Designing a minibinder for phosphoribosylglycinamide formyltransferase

The target is phosphoribosylglycinamide formyltransferase: MSISRPVRLRVAVLASGRGSNLQAMIDAIESGQLPAEIVCVISNKKDAAALERARKHGLKDLFVDPKPFSGRPDSREAYDLALLEILQQHEVELVLLAGYMKIVTRVLVNAYANRMMNIHPSLLPSFPGLDVQKKALEWGCKLAGCTVHFVTEGVDEGPIIIQAAVPILDHDTPDTLAARILVQEHKIYPRAVQLFAEGRLRVEGRRVLIDAAKPEGEAIANA

The starting binder, our first baseline, is: MRNFTFDELKEIAESKPFLRKLMKKVGATEKDLEDQIRKFMKENKDSTQDDFEDFTFTYFGGYR

The two are predicted to dock like this:
Amino acid sequence: MSISRPVRLRVAVLASGRGSNLQAMIDAIESGQLPAEIVCVISNKKDAAALERARKHGLKDLFVDPKPFSGRPDSREAYDLALLEILQQHEVELVLLAGYMKIVTRVLVNAYANRMMNIHPSLLPSFPGLDVQKKALEWGCKLAGCTVHFVTEGVDEGPIIIQAAVPILDHDTPDTLAARILVQEHKIYPRAVQLFAEGRLRVEGRRVLIDAAKPEGEAIANA
Amino acid sequence: MRNFTFDELKEIAESKPFLRKLMKKVGATEKDLEDQIRKFMKENKDSTQDDFEDFTFTYFGGYR
């Protein structure tokens, strides 16, 4: 007779600032929604609030200083190699970018192909980059939203996993729109991680297909 | 690390094919680049070239 145990997905979070999506991930884990463990929170900024948040919740926080690598032709690859060694040491299965403001090289992208996610506060491919709420308002858009996607090499956006749309209201400011979008970010980012943990995401070219959940109560005994 | 001049940062940006390709993809203008250079200079003293590249890449629509 063999008894299977739940496998907790080992997750690392990379952040450069506040990391509000880090808190949403912590909440989803603590509530039992998300069968994952945040094994470390890594920042390229010593004073990133995300590191403080990690410490408050008893999570391992790591500052990896990019300055010792600067001034070299391979500075970015050397930095990402140092990150990769840390990720491998902690047996990280999925990497989450949460406001990470440093270019990620193919050192990390290749090692975590289809195992690195980012969230962006627009309906990609519209409004990449920063100041997206201001740009959407200035264009006169009627809908905004957020996008969770896999990270790929280069300047192109990777395959999209989940999007959520919100209305833009006539009196919105960048701040009120950002707050409305953030509510959806906090829902869809943990959901994407949940789908990954359940083995339900299949990447086929530019598309991410979501497989149906396995029937509840099904078990396989191999002894 | 040192303070870059406007002309030095513009030369760095112009020398980076990935940034020029990204700007073309998103329809960014030379004025958009110059505005970001000025913002970087105001907000980022004692910075590296990598810091500037990260700043501009993330603004113009890197995967982040």
């Amino acid at each position: 007779m063999s008894i299977s145990r739940p496998v907790r997905l080992r997750v690392a979070v990379l952040a450069s600032g506040r990391g509000s999506n880090l808190q949403a991930m912590i909440d989803a884990i603590e509530s039992g929604q998300l069968p994952a463990e945040i094994v470390c929170v890594i920042s390229n900024k010593k004073d990133a609030a995300a590191l403080e948040r990690a410490r408050k919740h008893g999570l391992k926080d790591l500052f990896v200083d990019p300055k010792p690598f600067s001034g070299r032709p391979d500075s970015r690859e050397a930095y990402d190699l140092a990150l990769l060694e840390i990720l491998q040491q902690h047996e990280v299965e999925l990497v989450l970018l949460a406001g990470y403001m440093k270019i990620v090289t193919r050192v990390l992208v290749n090692a975590y192909a289809n195992r690195m996610m980012n969230i962006h506060p627009s309906l990609l491919p519209s409004f990449p980059g920063l100041d997206v709420q201001k740009k959407a308002l200035e264009w006169g858009c009627k809908l905004a939203g957020c996008t969770v996607h896999f990270v790929t090499e280069g300047v192109d956006e990777g395959p999209i996993i989940i999007q959520a749309a919100v209305p833009i209201l006539d009196h919105d400011t960048p701040d009120t729109l950002a707050a409305r979008i953030l509510v959806q970010e906090h829902k869809i980012y943990p959901r994407a991680v949940q789908l990954f943990a359940e083995g339900r995401l299949r990447v086929e070219g530019r598309r991410v297909l979501i497989d149906a959940a396995k029937p509840e109560g099904e078990a396989i005994a191999n002894a | 690390m040192r303070n870059f001049t406007f002309d030095e940062l513009k030369e760095i940006a112009e020398s980076k094919p990935f940034l020029r390709k990204l700007m073309k993809k998103v329809g960014a203008t030379e004025k958009d680049l110059e505005d970001q250079i000025r913002k970087f200079m105001k907000e980022n003293k004692d910075s590296t070239q990598d810091d500037f590249e990260d700043f501009t890449f993330t603004y113009f629509g890197g995967y982040r």

All structures and binding changes here are computed from modelled interfaces, not measured.

What happens with D46L, in a binder loop where Asp46 only grazes the target's Lys67? The substitution is predicted to impair binding severely. The mutant has no reliable placement on the target, and so faint an original contact does not explain the loss.

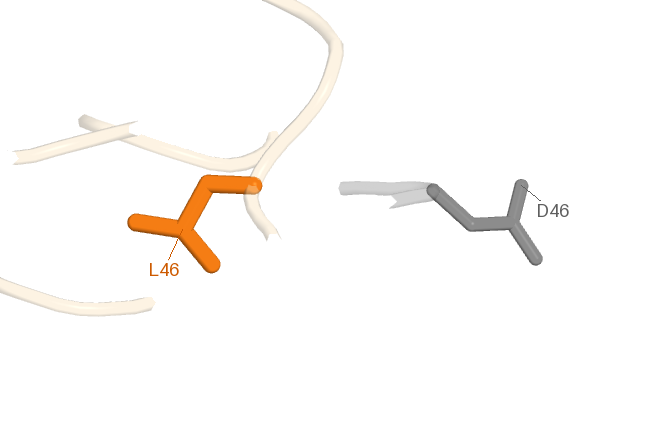
D46L overlaid on the baseline pose, with the old side chain gray and the new orange; target residues, blue elsewhere, are too distant to appear. In every panel, a dashed line is a polar contact in that particular model; the text follows the consensus of the predictions, so the two can differ.

Can we combine D50V and R64Y, when Asp50 in binder helix 4 hydrogen-bonds to target Ser75 and pairs with Arg76, and the binder's terminal Arg64 contacts target Tyr100? This mutant comes out far behind in the prediction, with no dependable pose. Losing the salt bridge may matter, but either substitution could be responsible.

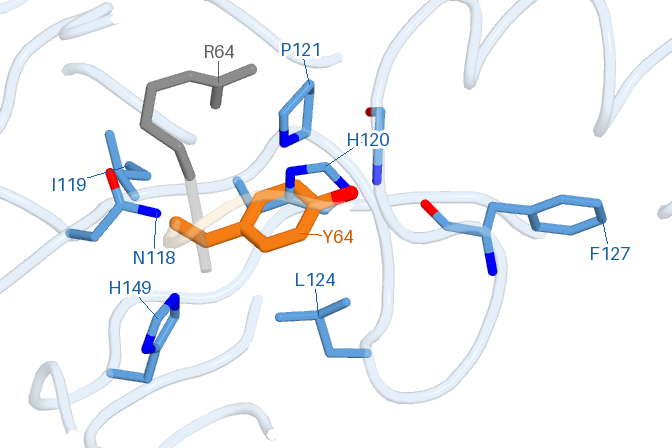
R64Y overlaid on the baseline pose, near target Asn118, His120 and Pro121.

Does helix 4 tolerate E53Q, which neutralizes another salt-bridge partner of target Arg76? The change is computed to be unfavorable. Gln53 still touches and hydrogen-bonds to Arg76, but probably cannot replace the charge attraction. Binder Phe18 and Lys25 also lose their contacts with target Ile103 and Asp156.

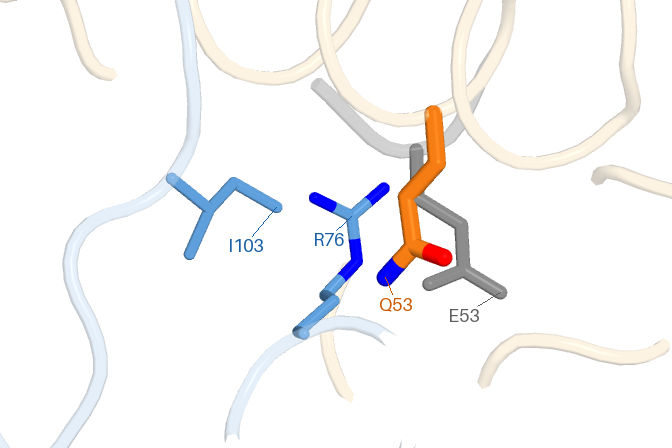
E53Q beside target Arg76 and Ile103.

What about Y59L, where the binder's loop residue Tyr59 rests against target Leu130 and shares a backbone hydrogen bond with it? Predicted binding is greatly impaired. The pose becomes uncertain; perhaps the aromatic ring helps hold that backbone in place.

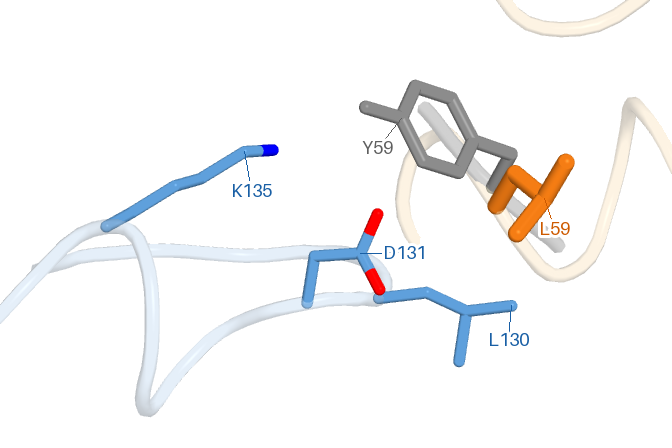
Y59L with target Leu130, Asp131 and Lys135.

How do Y59K, G61R and R64I fare together? Besides Tyr59 and Arg64, they replace binder Gly61, which skims target Pro128, Gly129, Val155 and Glu157. The trio comes out behind in the prediction. In a shifted pose, Lys59 touches target Leu130 without the backbone bond, Ile64 brushes target Met101, and Arg61 meets Val155 and pairs with target Asp156 as binder Lys25 lets go. The lost bonds may outweigh the gains.

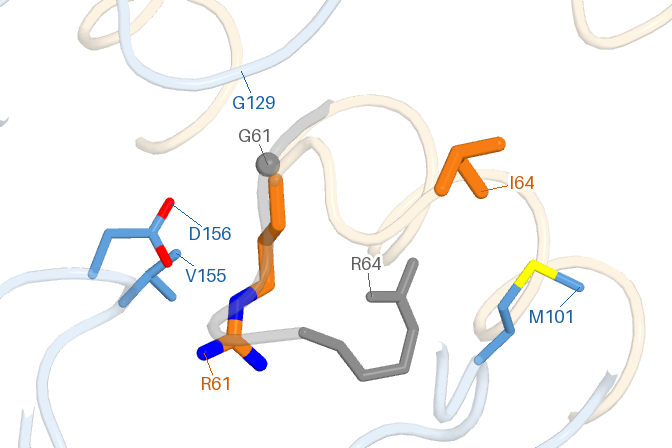
R64I and G61R near target Met101, Val155 and Asp156, with the old binder overlaid on the new pose.

Could an aromatic ring, through E53F, stand in for the glutamate facing target Arg76? It is computed to be strongly unfavorable, and no trustworthy pose emerges. Together with the glutamine result, this suggests that position 53 needs its charge.

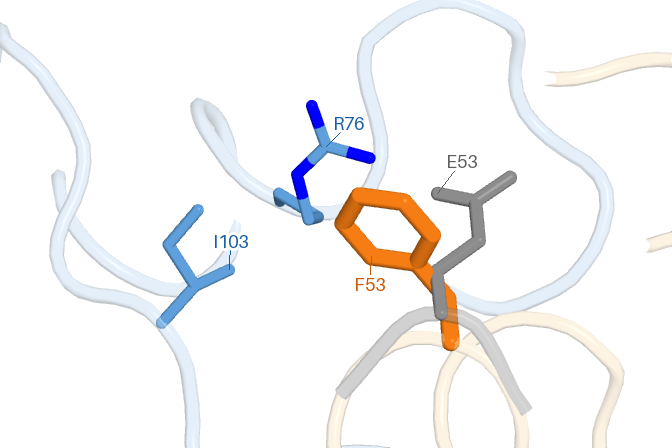
E53F next to target Arg76 and Ile103.

What should we expect from D54E, Y59E and R64F, given that Asp54 in binder helix 4 bridges target Arg76 and Lys102 and bonds to the backbone of Ile103? The prediction puts this mutant far behind, leaving its contacts unresolved. A longer acid might fit that network poorly, though the other substitutions cloud the cause.

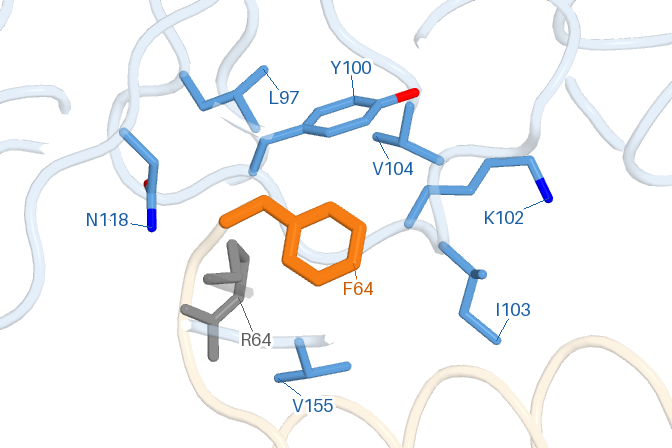
R64F among target Tyr100, Lys102, Ile103 and Val104.

And if we make G61R and R64I but keep Tyr59, replacing only the lightly touching glycine and the arginine on target Tyr100? The pair is predicted to impair binding. There is no firm pose to explain why, but keeping the tyrosine evidently does not suffice.

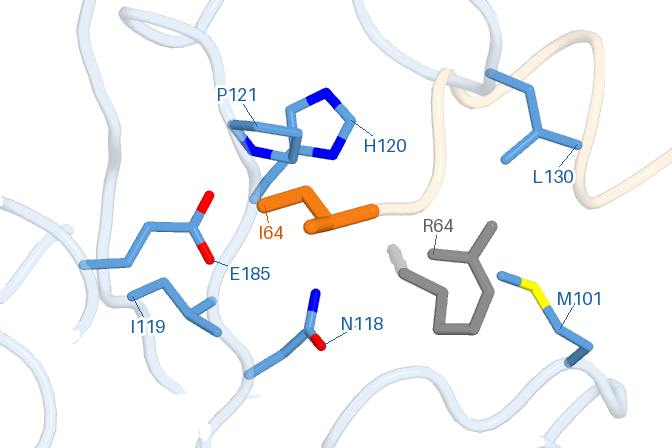
R64I overlaid on the baseline pose, near target Met101, His120 and Leu130.

How does helix 4 take D50W, E53D and T58W, which alter two partners of target Arg76 and the threonine against target Met101? The set is computed to be highly unfavorable and cannot be placed with confidence. Bulky rings and a shortened acid plausibly disrupt this face of the helix.

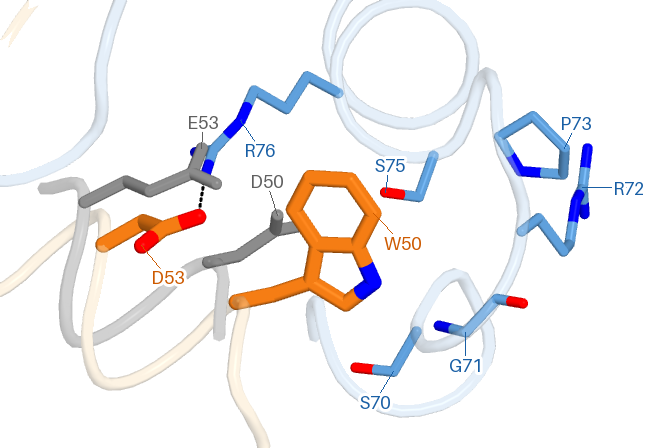
D50W and E53D with target Ser70, Ser75 and Arg76.

What of V26L, F57L and Y63H? Binder Val26, in helix 2, touches target Pro128; Phe57, in helix 4, covers target Ile103 and Val155; and Tyr63, in the tail, lies against target Leu97, Val104 and Val151. This mutant falls far behind in the prediction. Its placement is unclear, so disturbed hydrophobic packing is only a guess.

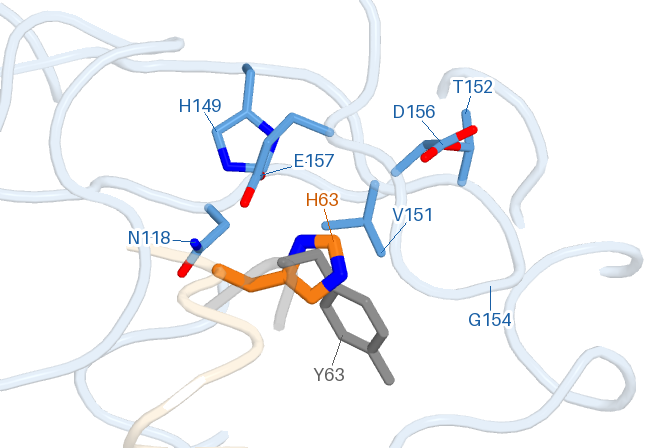
Y63H overlaid on the baseline pose, near target Asn118, His149 and Val151.

What does T58N do to the binder's contact with target Met101? It is predicted to improve binding, and the mutant becomes the baseline. Asn58 keeps that contact, reaches target Leu130 and hydrogen-bonds to the Met101 backbone. Its amide probably supplies a bond that threonine's shorter reach does not allow.

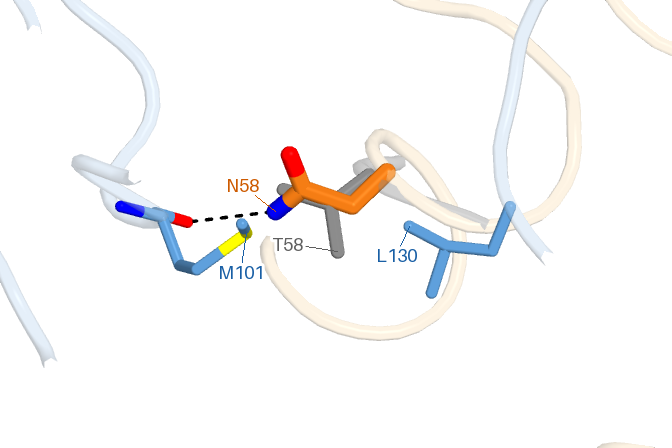
T58N with target Met101 and Leu130.

From here, how do E53Y, N58Y and Y59N perform, replacing the binder's bonding partners for target Arg76, Met101 and Leu130? They come out behind in the prediction. The pose moves: Tyr53 leans on target Arg76 and Ile103, Tyr58 on Met101, and Asn59 hardly reaches Leu130. Packing seems a poor exchange for the salt bridge and hydrogen bonds.

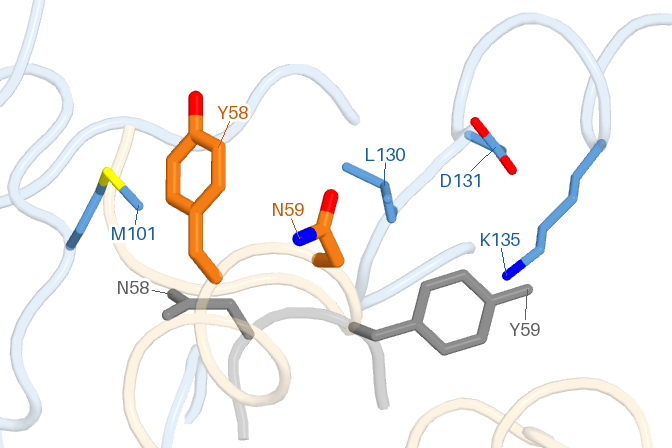
N58Y and Y59N beside target Met101, Leu130 and Asp131.

What follows from M1W, L22F and N58T, which enlarge the binder residues touching target Lys67 and Val155 and restore threonine opposite Met101? They are predicted to impair binding sharply. Trp1 finds no lasting contact, Phe22 stays on Val155, and Thr58 touches target Met101 and Leu130 without the hydrogen bond. Binder Tyr63 also leaves target Val151, so several losses may contribute.

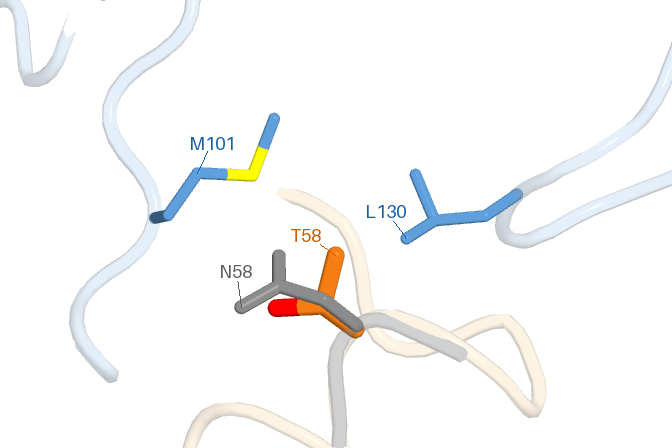
N58T near target Met101 and Leu130.

What does Y59K do alone, removing the ring that lies on target Leu130? It is computed to be unfavorable. The binder shifts, and Lys59 only brushes Leu130, without the backbone bond, which likely accounts for some of the cost.

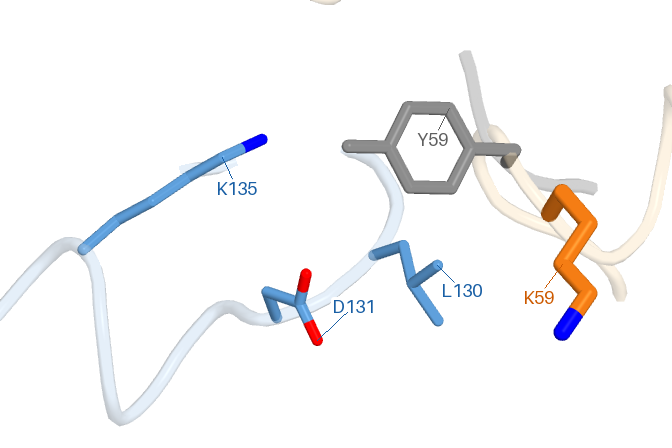
Y59K facing target Leu130, Asp131 and Lys135.

And Y59K together with G61R, at the glycine that skims target Val155? This pair comes out ahead in the prediction and becomes the baseline. In a shifted pose, Lys59 makes little contact, but Arg61 lies on Val155, pairs with target Asp156 and bonds through its backbone to target His120. Since Y59K alone falls behind, Arg61 appears to make the difference. The earlier mutants containing Arg61 also carry Ile64 and Thr58, so its benefit seems to depend on context.

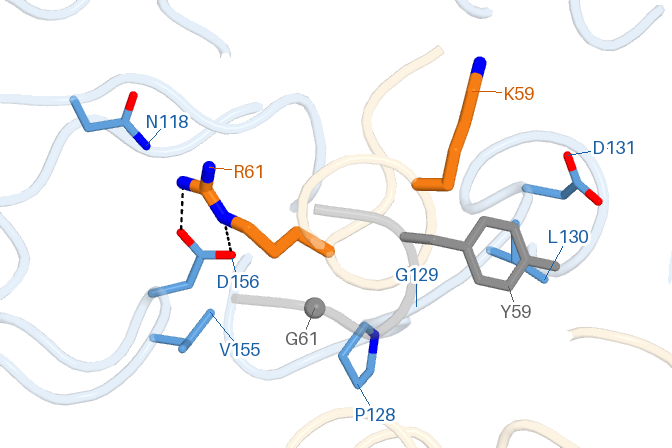
G61R and Y59K with target Leu130, Val155 and Asp156.

Where do D7E, F18I and Y63L take us? Binder Asp7, in helix 1, has no stable target contact; Phe18, in helix 2, touches target Ile103; and Tyr63 now meets target Met101, His120 and Pro121 and hydrogen-bonds to Asn118 and Ile119. The combination is computed to be favorable and is kept. Ile18 adds target Val155, Leu63 retains Met101 and Pro121 without the hydrogen bonds, and Glu7 stays unengaged. Better hydrophobic fit may be the reason, despite binder Lys16 nearing the like-charged target Arg76, but no single substitution can take the credit.

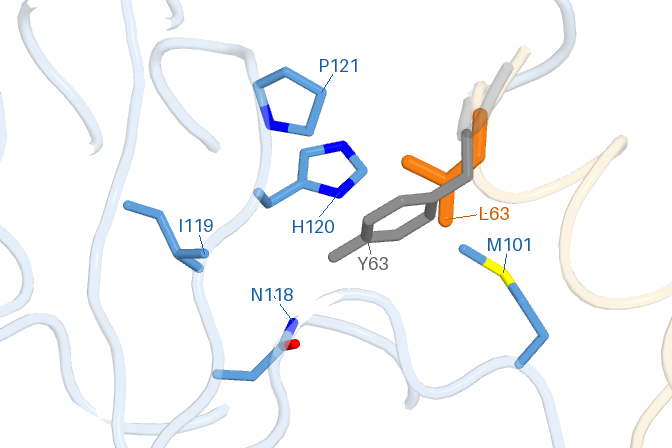
Y63L among target Met101, Asn118, His120 and Pro121.

The best design carries D7E, F18I, T58N, Y59K, G61R and Y63L, and comes out far ahead of the start in the prediction, with a confidently modelled interface: MRNFTFEELKEIAESKPILRKLMKKVGATEKDLEDQIRKFMKENKDSTQDDFEDFTFNKFRGLR

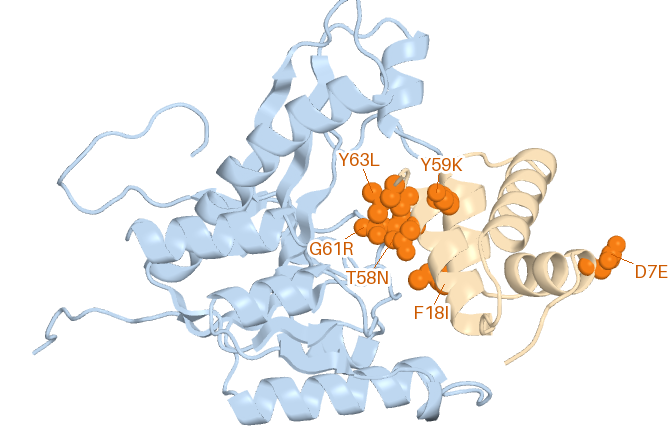
The final complex, with the target pale blue, the binder pale orange and the substituted side chains as orange spheres.

So what does this target want? The predictions favor acids at binder positions 50, 53 and 54, facing target Arg76 and Lys102, with the clearest evidence for Glu53. They favor hydrophobic side chains at 18, 22 and 57 over target Ile103 and Val155, at 26 against target Pro128, and at 63 against target Met101 and Pro121. They also favor Asn58, bonding to the Met101 backbone, and Arg61, pairing with target Asp156, at least alongside binder Lys59 and Arg64, which ends up paired with target Asp175.

The predictions discourage neutralizing the acidic cluster, putting leucine at 46, and swapping Tyr59 for leucine or lysine alone. Bulky rings at 58 and replacements of Arg64 also look risky, though these appear only in combination with other substitutions.